Mutating a minibinder against SAP18

The target was histone deacetylase complex subunit SAP18 from Schistocerca.

Target sequence: MATSCTELCDSWSSSDGQQQTRVDREKTCPMLIRVFPSEGRHHSLAYYQDGQTPVSELHLYSWMDATLDELSKCVARLMPDVASEGTHLVFARVFPDKRPECEPGSYAMKEVGVVCCGVAGLDDGKTLAQAKFCPGDFLDVAVLPGRRPRYSY

Starting binder: GKLTLSEMRILLMESLNLNSSIGQAEFQRKTEENWEPMTELLREQAEAEFGRPLSEITEEEFRKLVRRVQRSFFDLQ

In silico complex, binder last:
């Protein structure tokens, strides 16, 4: 498959079966995803105005069928001091806001899921395709460090 | 520890990009054009150098294989 990452986004948006994965990772080069981590909460959208992005940036390589669990492991590899066991990574998709009332070049943000490092969670299996991620979108990741182990009865 | 094949492919991209002197757009185009040859070279070199399939290679051994890929596809300007 020699299709560019942008063309993959168009394919996903036109299909009723957008939850199906079609990525053969042996034949498809992973795409660059620009990831912007932030301690405690997501960056405000002001950080994404006028062609700007936040200063802290990770370059993550993955595919449209990647799960949030898989992406969290990539984040952990790139930020080993921050993504320790028990840390929550809150993934938000940052994408162009094409509403007519918005200024050109504006972005919107939508949370797509949460992964707790080293702990199974409900969003672990959610894919970028299921989150409606398009190649060229950003991921904003709020990093919530664990303060103590959770106990449940 | 051992890496999955997907993790190896991701680590390949991260390592090649870190050691590359070309611009990001050119890097992406070159890796897209050469994806299948690069991944096949990794598989072949794992067996030749370590006598094991790529699926059994450690992260440290894999980083040595990445240097072979870099030589073959990026050091030729």
């Amino acid at each position: 498959m020699a299709t560019s990452c942008t063309e993959l986004c168009d394919s996903w948006s036109s299909s009723d079966g957008q939850q199906q994965t079609r990525v053969d990772r042996e034949k498809t080069c992973p795409m660059l995803i620009r990831v912007f981590p932030s301690e405690g909460r997501h960056h405000s959208l002001a950080y994404y105005q006028d062609g700007q992005t936040p200063v802290s940036e990770l370059h993550l390589y993955s595919w449209m069928d990647a799960t949030l669990d898989e992406l969290s492991k990539c984040v952990a590899r790139l930020m080993p001091d921050v993504a320790s066991e028990g840390t929550h990574l809150v993934f938000a998709r940052v994408f162009p806001d094409k509403r007519p009332e918005c200024e050109p070049g504006s972005y919107a943000m939508k949370e797509v899921g949460v992964v707790c490092c080293g702990v199974a969670g409900l969003d672990d299996g959610k894919t970028l395709a299921q989150a409606k991620f398009c190649p060229g979108d950003f991921l904003d990741v709020a990093v919530l460090p664990g303060r103590r182990p959770r106990y449940s009865y | 520890g051992k890496l999955t094949l997907s993790e190896m492919r991701i680590l390949l991209m991260e390592s090649l990009n870190l050691n590359s002197s070309i611009g990001q757009a050119e890097f992406q185009r070159k890796t897209e054009e050469n994806w299948e040859p690069m991944t096949e070279l990794l598989r072949e070199q794992a067996e030749a150098e370590f006598g094991r399939p790529l699926s059994e290679i450690t992260e440290e051994e894999f980083r040595k294989l990445v240097r072979r890929v870099q030589r073959s596809f990026f050091d030729l300007q």

All structures and effects on binding described here were computed, not measured.

Round 1. The binder with I10L was predicted to bind less avidly than the starting design, the initial template. Ile10, in the first helix, had rested against target Trp63 and Cys74. Leucine kept Trp63 but traded Cys74 for Pro30 and Tyr61, and binder Asn17 lost its hydrogen bond to target Tyr61. Moving the side chain's branch point may have disturbed the neighbouring fit.

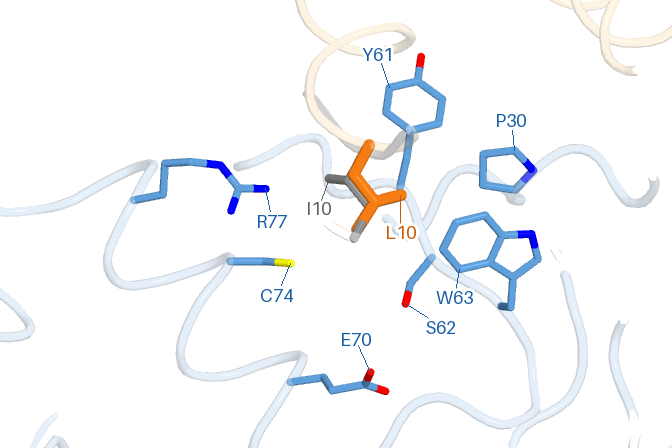
I10L near target Pro30, Tyr61, Trp63 and Cys74, with the old side chain gray, the new one orange and target residues blue. These views use one predicted model apiece and draw its polar contacts as dashes; a bond that most other predictions lack is treated as absent in the text.

Round 2. For I10V/Q28D/T31I/E32V, computed binding was far weaker than the template's. In the second helix, Gln28 had hydrogen-bonded to the backbone of target Pro30, Glu32 had leaned on target Cys29, and Thr31 had grazed it. The variant could not be placed reliably, so no single mutation could be blamed.

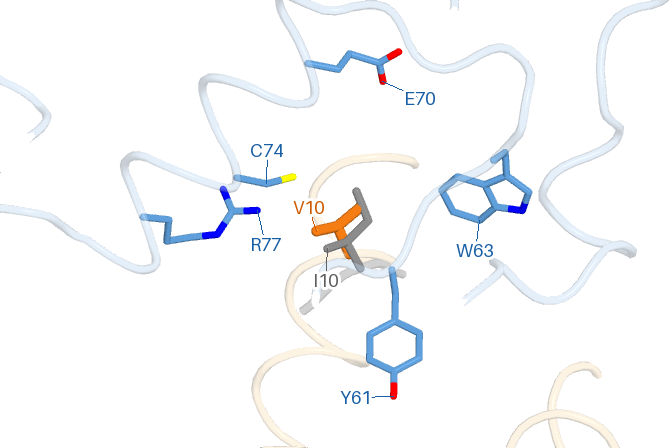
I10V near target Tyr61, Trp63 and Cys74.

Round 3. The M13Q/E14Y/E36G variant was predicted to bind much less tightly than the template. Met13 had lain against target Cys29, Pro30 and Tyr61, Glu14 had formed a salt bridge with target Arg77, and Glu36 had touched target Lys27. No dependable pose emerged, though giving up a hydrophobic side chain and a charge pair together was plausibly costly.

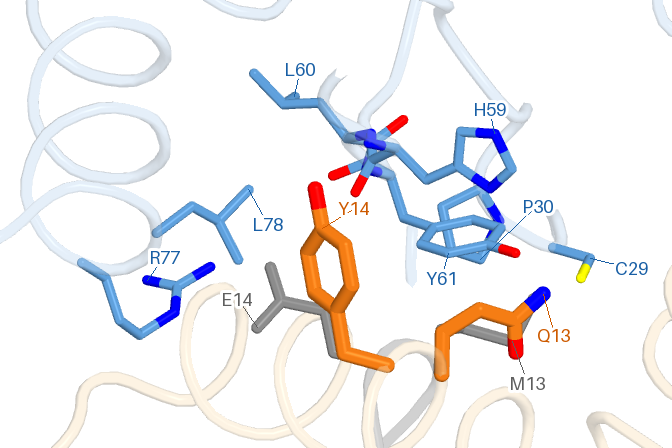
E14Y and M13Q, laid onto the template's pose, near target Cys29, Pro30, Tyr61 and Arg77.

Round 4. When R9E/E14Y/E32D/E36D was introduced, predicted binding declined sharply. Binder Arg9 had paired with target Glu26, so a glutamate there would have faced its own charge, while Tyr14 could not replace the salt bridge to target Arg77. With the variant's placement uncertain, these remained only possible causes.

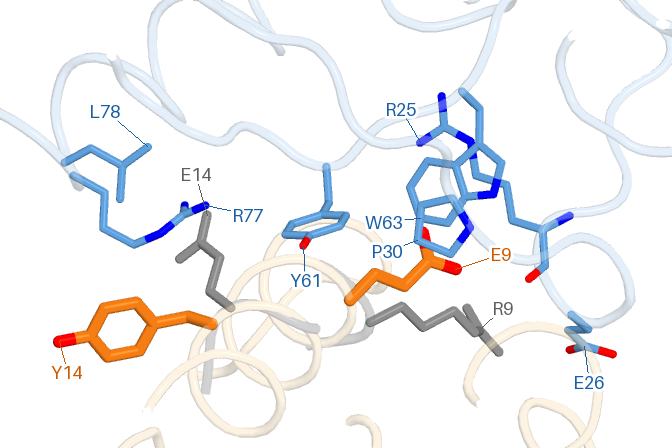
E14Y and R9E, laid onto the template's pose, near target Arg25, Glu26, Trp63 and Arg77.

Round 5. It seemed that L11R left predicted affinity higher, and this variant became the template. Leu11 had made no lasting contact, whereas arginine lay against target Arg77 despite their like charges. Binder Arg9 also reached target Arg25, and binder Thr39 gained a hydrogen bond to the backbone of target Glu26. Arginines can stack, so the added contact may have outweighed the repulsion.

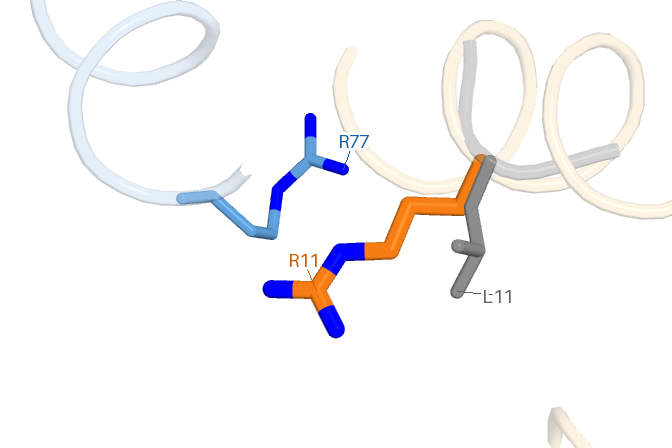
L11R beside target Arg77.

Round 6. Given R9N/T31S/W35F/E49R, the model expected improved binding, and all four mutations were carried forward. Asn9 kept arginine's contact with target Trp63 and hydrogen-bonded to the Arg25 backbone. Phe35 still covered the target loop from Lys27 to Pro30, though without tryptophan's backbone hydrogen bonds. Ser31 only brushed target Cys29, Arg49 stayed clear, and binder Asn17 gained a hydrogen bond to target His59. The credit could not be divided, but the indole's hydrogen bonds were evidently dispensable in this combination.

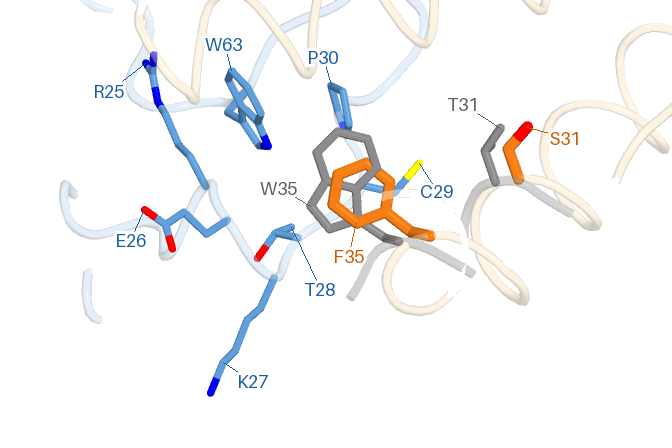
W35F and T31S beside target Lys27, Thr28, Cys29 and Pro30.

Round 7. The binder with S6Q/N9W/M13V/R43H was expected to bind far less avidly than the template. Gln6 reached target Arg25 and His43 grazed target Glu26, but Trp9 lacked asparagine's backbone hydrogen bond, and the shorter Val13 no longer touched target Cys29. Binder Asn17 and Gln24 also lost hydrogen bonds to target His59 and Tyr61, respectively. The new contacts apparently failed to offset these losses.

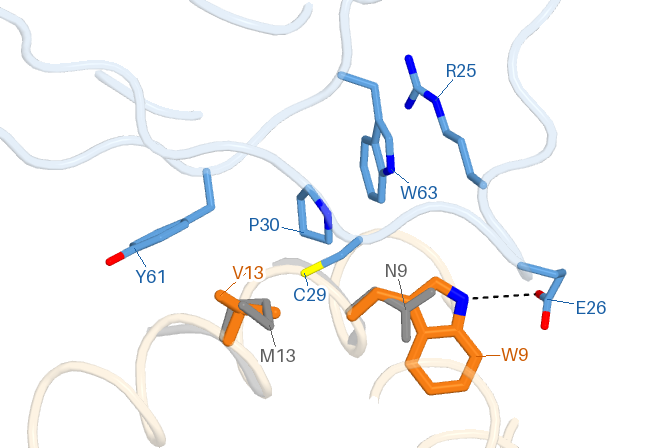
N9W and M13V, with the template laid onto the variant's pose, near target Arg25, Glu26, Cys29, Pro30, Tyr61 and Trp63.

Round 8. For Q28F, modelled binding was weaker than the template's. Gln28 had by now settled against target Leu32, with a hydrogen bond to Tyr61. Phenylalanine gave up both for target Met31, and binder Asn17 lost its bond to target His59. The site seemed to prefer a polar tip to aromatic bulk.

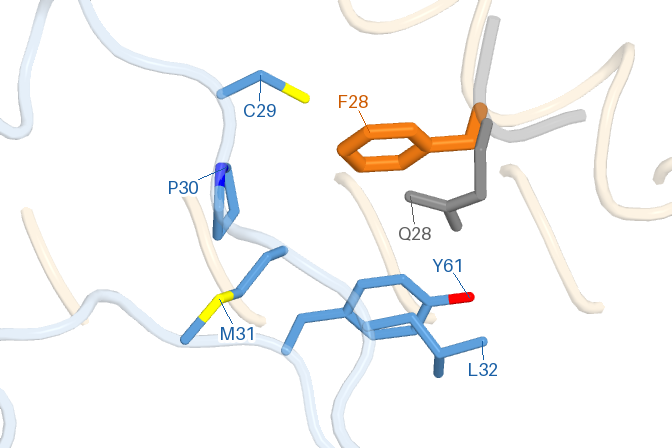
Q28F near target Met31, Leu32 and Tyr61.

Round 9. The L18Q/Q24L/E36L variant was predicted to bind more tightly and became the template. Leu24 gave up glutamine's hydrogen bond to target Tyr61 but lay against both Leu32 and His59 on the target's strands. Leu36 made firmer contact with target Lys27 than glutamate had, and Gln18 just reached target Leu78. Better nonpolar contact was a likely explanation, although no mutation was tested alone.

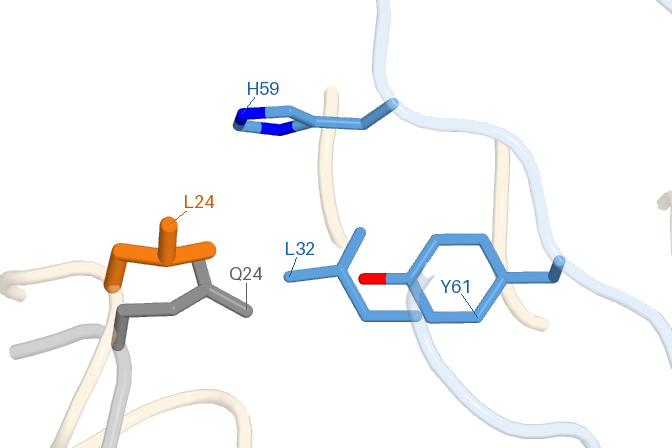
Q24L near target Leu32, His59 and Tyr61.

Round 10. When S21Q was introduced, predicted binding held steady, and the template was kept. Neither serine nor glutamine engaged the target from this loop between the first two helices, which suggested some tolerance for polar replacements.

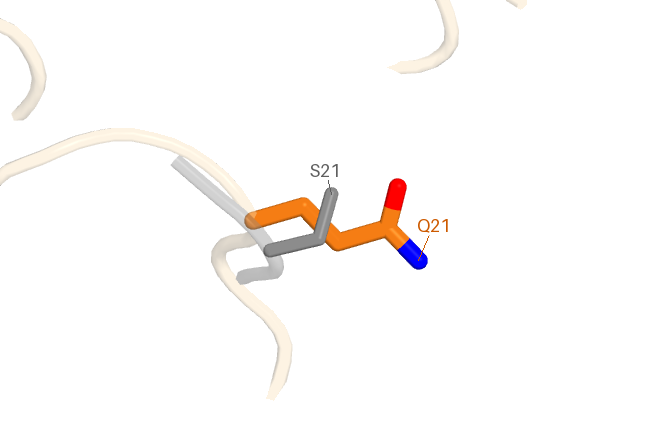
S21Q, with no target residue close enough to be drawn.

Round 11. L16A appeared to leave predicted affinity much lower. Neither leucine nor alanine made a persistent target contact, yet binder Met13 lost target Cys29 and binder Gln28 lost its hydrogen bond to target Tyr61. Leu16 may have braced the binder's own helices, holding the interface residues in position.

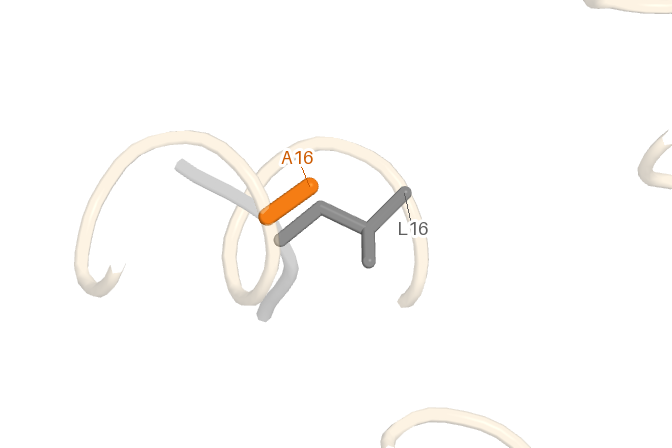
L16A, with no target residue close enough to be drawn.

Round 12. Given S6P/R11H/E14D/F27H, the model expected greatly diminished binding. Pro6 touched target Arg25 and Glu26 in place of Trp63, and His27 lost phenylalanine's faint contact with target Tyr61. His11 fell short of target Arg77, while Asp14 lay against Tyr61 without glutamate's salt bridge. Releasing Arg77 probably hurt, and proline may also have strained the helix.

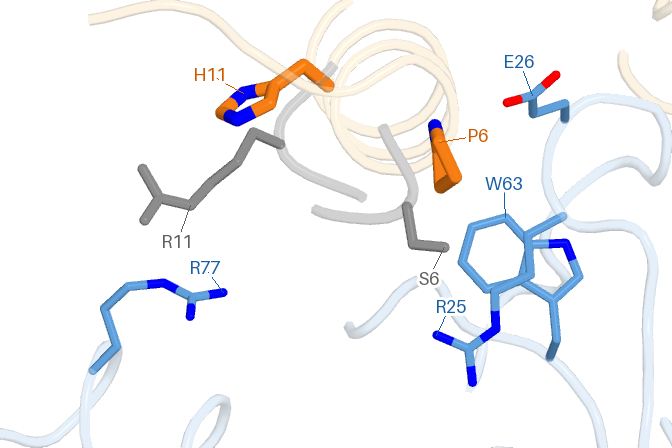
S6P and R11H near target Arg25, Glu26, Trp63 and Arg77.

Round 13. The binder with L5V was predicted to bind about as avidly as the template, which stayed in place. Valine touched target Glu26 as leucine had, so the smaller hydrophobic side chain apparently sufficed near the start of the first helix.

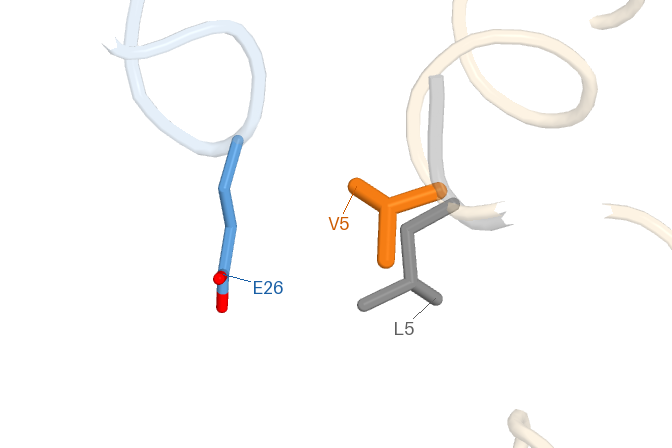
L5V beside target Glu26.

Round 14. For S6W/N17F/L24W, computed binding was far weaker than the template's. Trp6 added contact with target Arg25, and Trp24 traded target His59 for Arg34. Phe17 touched target His59 but could not make asparagine's hydrogen bonds to it and Tyr61, and binder Gln28 switched from Tyr61 to the target backbone. The large rings seemed to disrupt the polar network, though their separate effects were unresolved.

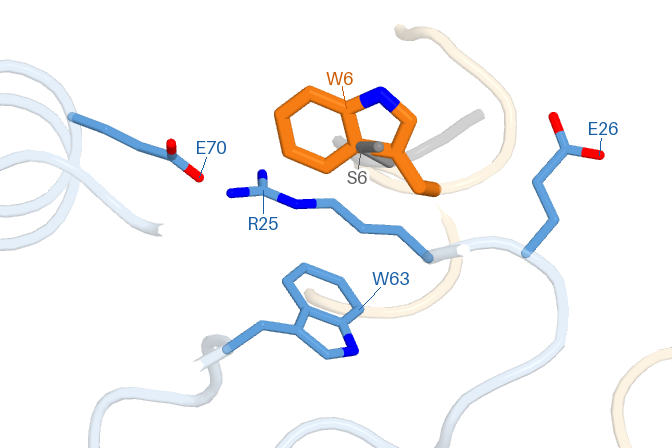
S6W near target Arg25, Glu26 and Trp63.

Round 15. The Q28M variant was predicted to bind much less tightly than the template. Methionine kept neither glutamine's contact with target Leu32 nor its hydrogen bond to Tyr61, and the binder shifted on the target. Because methionine is close to glutamine in size, this result and Q28F together pointed to the amide as the important feature.

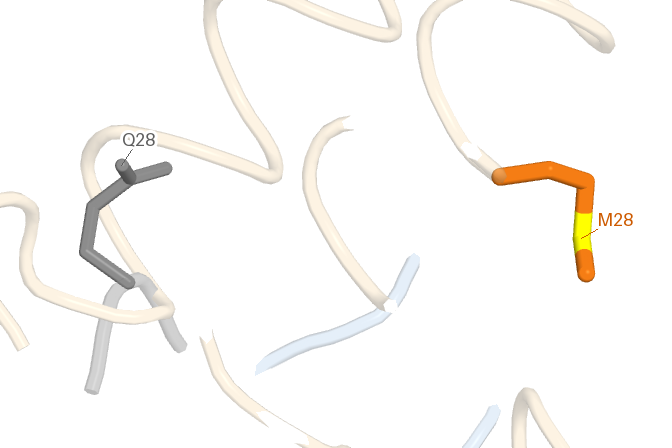
Q28M, with the template laid onto the variant's pose and no target residue close enough to be drawn.

Round 16. When I10V was introduced alone, predicted binding held steady, and the template was retained. Valine kept isoleucine's contact with target Trp63 and added Tyr61, while binder Ser6 moved from target Trp63 to Arg25. Valine shares isoleucine's beta branch, which might explain why it was tolerated and leucine was not, although leucine was tried on an earlier template.

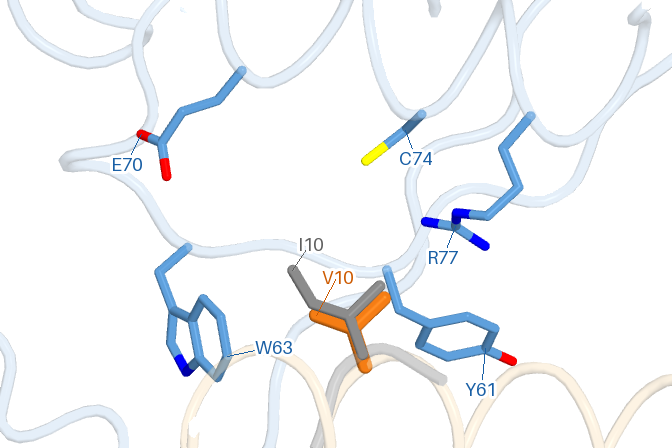
I10V near target Tyr61, Trp63 and Cys74.

Round 17. It seemed that G23S/D75G/Q77N left predicted affinity far lower. These binder loop positions had no sustained target contact before or after, yet the binder's pose changed. The contacts did not explain the loss; an altered backbone preference was one possibility.

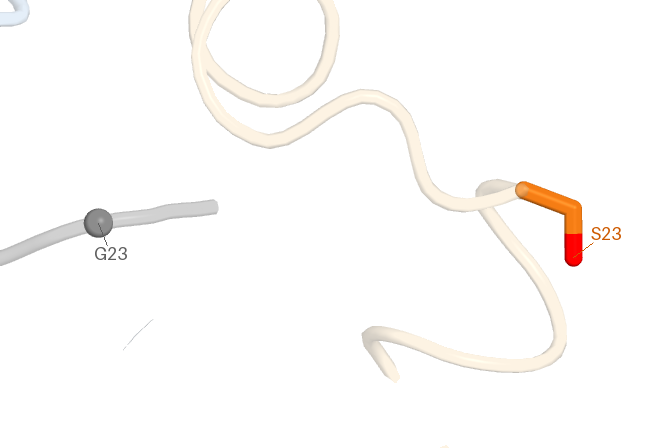
G23S, with the template laid onto the variant's pose and no target residue close enough to be drawn.

The best design was the template from round 9, carrying R9N/L11R/L18Q/Q24L/T31S/W35F/E36L/E49R. It had a confidently modelled interface and was predicted to bind far better than the starting binder.

Final binder: GKLTLSEMNIRLMESLNQNSSIGLAEFQRKSEENFLPMTELLREQAEARFGRPLSEITEEEFRKLVRRVQRSFFDLQ

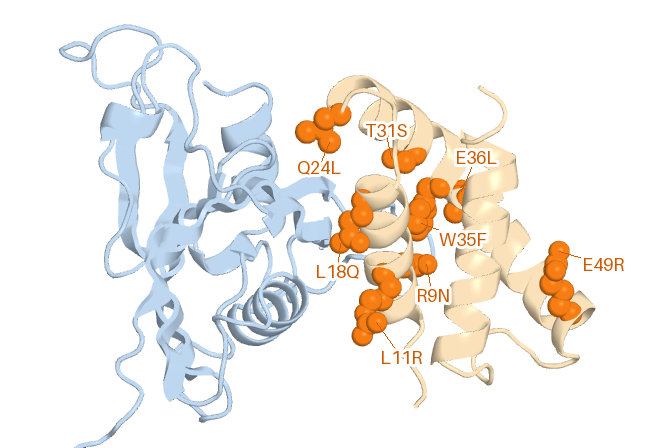
The final complex, with the target pale blue, the binder pale orange and side chains that differ from the start as orange spheres.

For SAP18, the predictions favored nonpolar contact framed by well-placed polar groups. On the binder's first helix, that meant isoleucine or valine at position 10 against target Trp63, Met13 over target Cys29, Pro30 and Tyr61, and Asn9 at the target Arg25 backbone. Glu14 and Arg11 engaged target Arg77 by a salt bridge and side-chain contact, respectively. On the second helix, Leu24 covered target Leu32 and His59, while Phe35 and Leu36 met the target loop beginning at Lys27. The amides of binder Asn17 and Gln28 both hydrogen-bonded to target Tyr61, with Asn17 also reaching His59.

Single mutations argued most directly for keeping Arg11, Leu16 and Gln28, and for avoiding leucine at position 10 and nonpolar replacements at 28. With less certainty, since they came in combinations, the predictions disfavored large aromatics at binder positions 6, 9, 17 and 24, replacing Met13 or Glu14, and changing the loop residues Gly23, Asp75 and Gln77 together.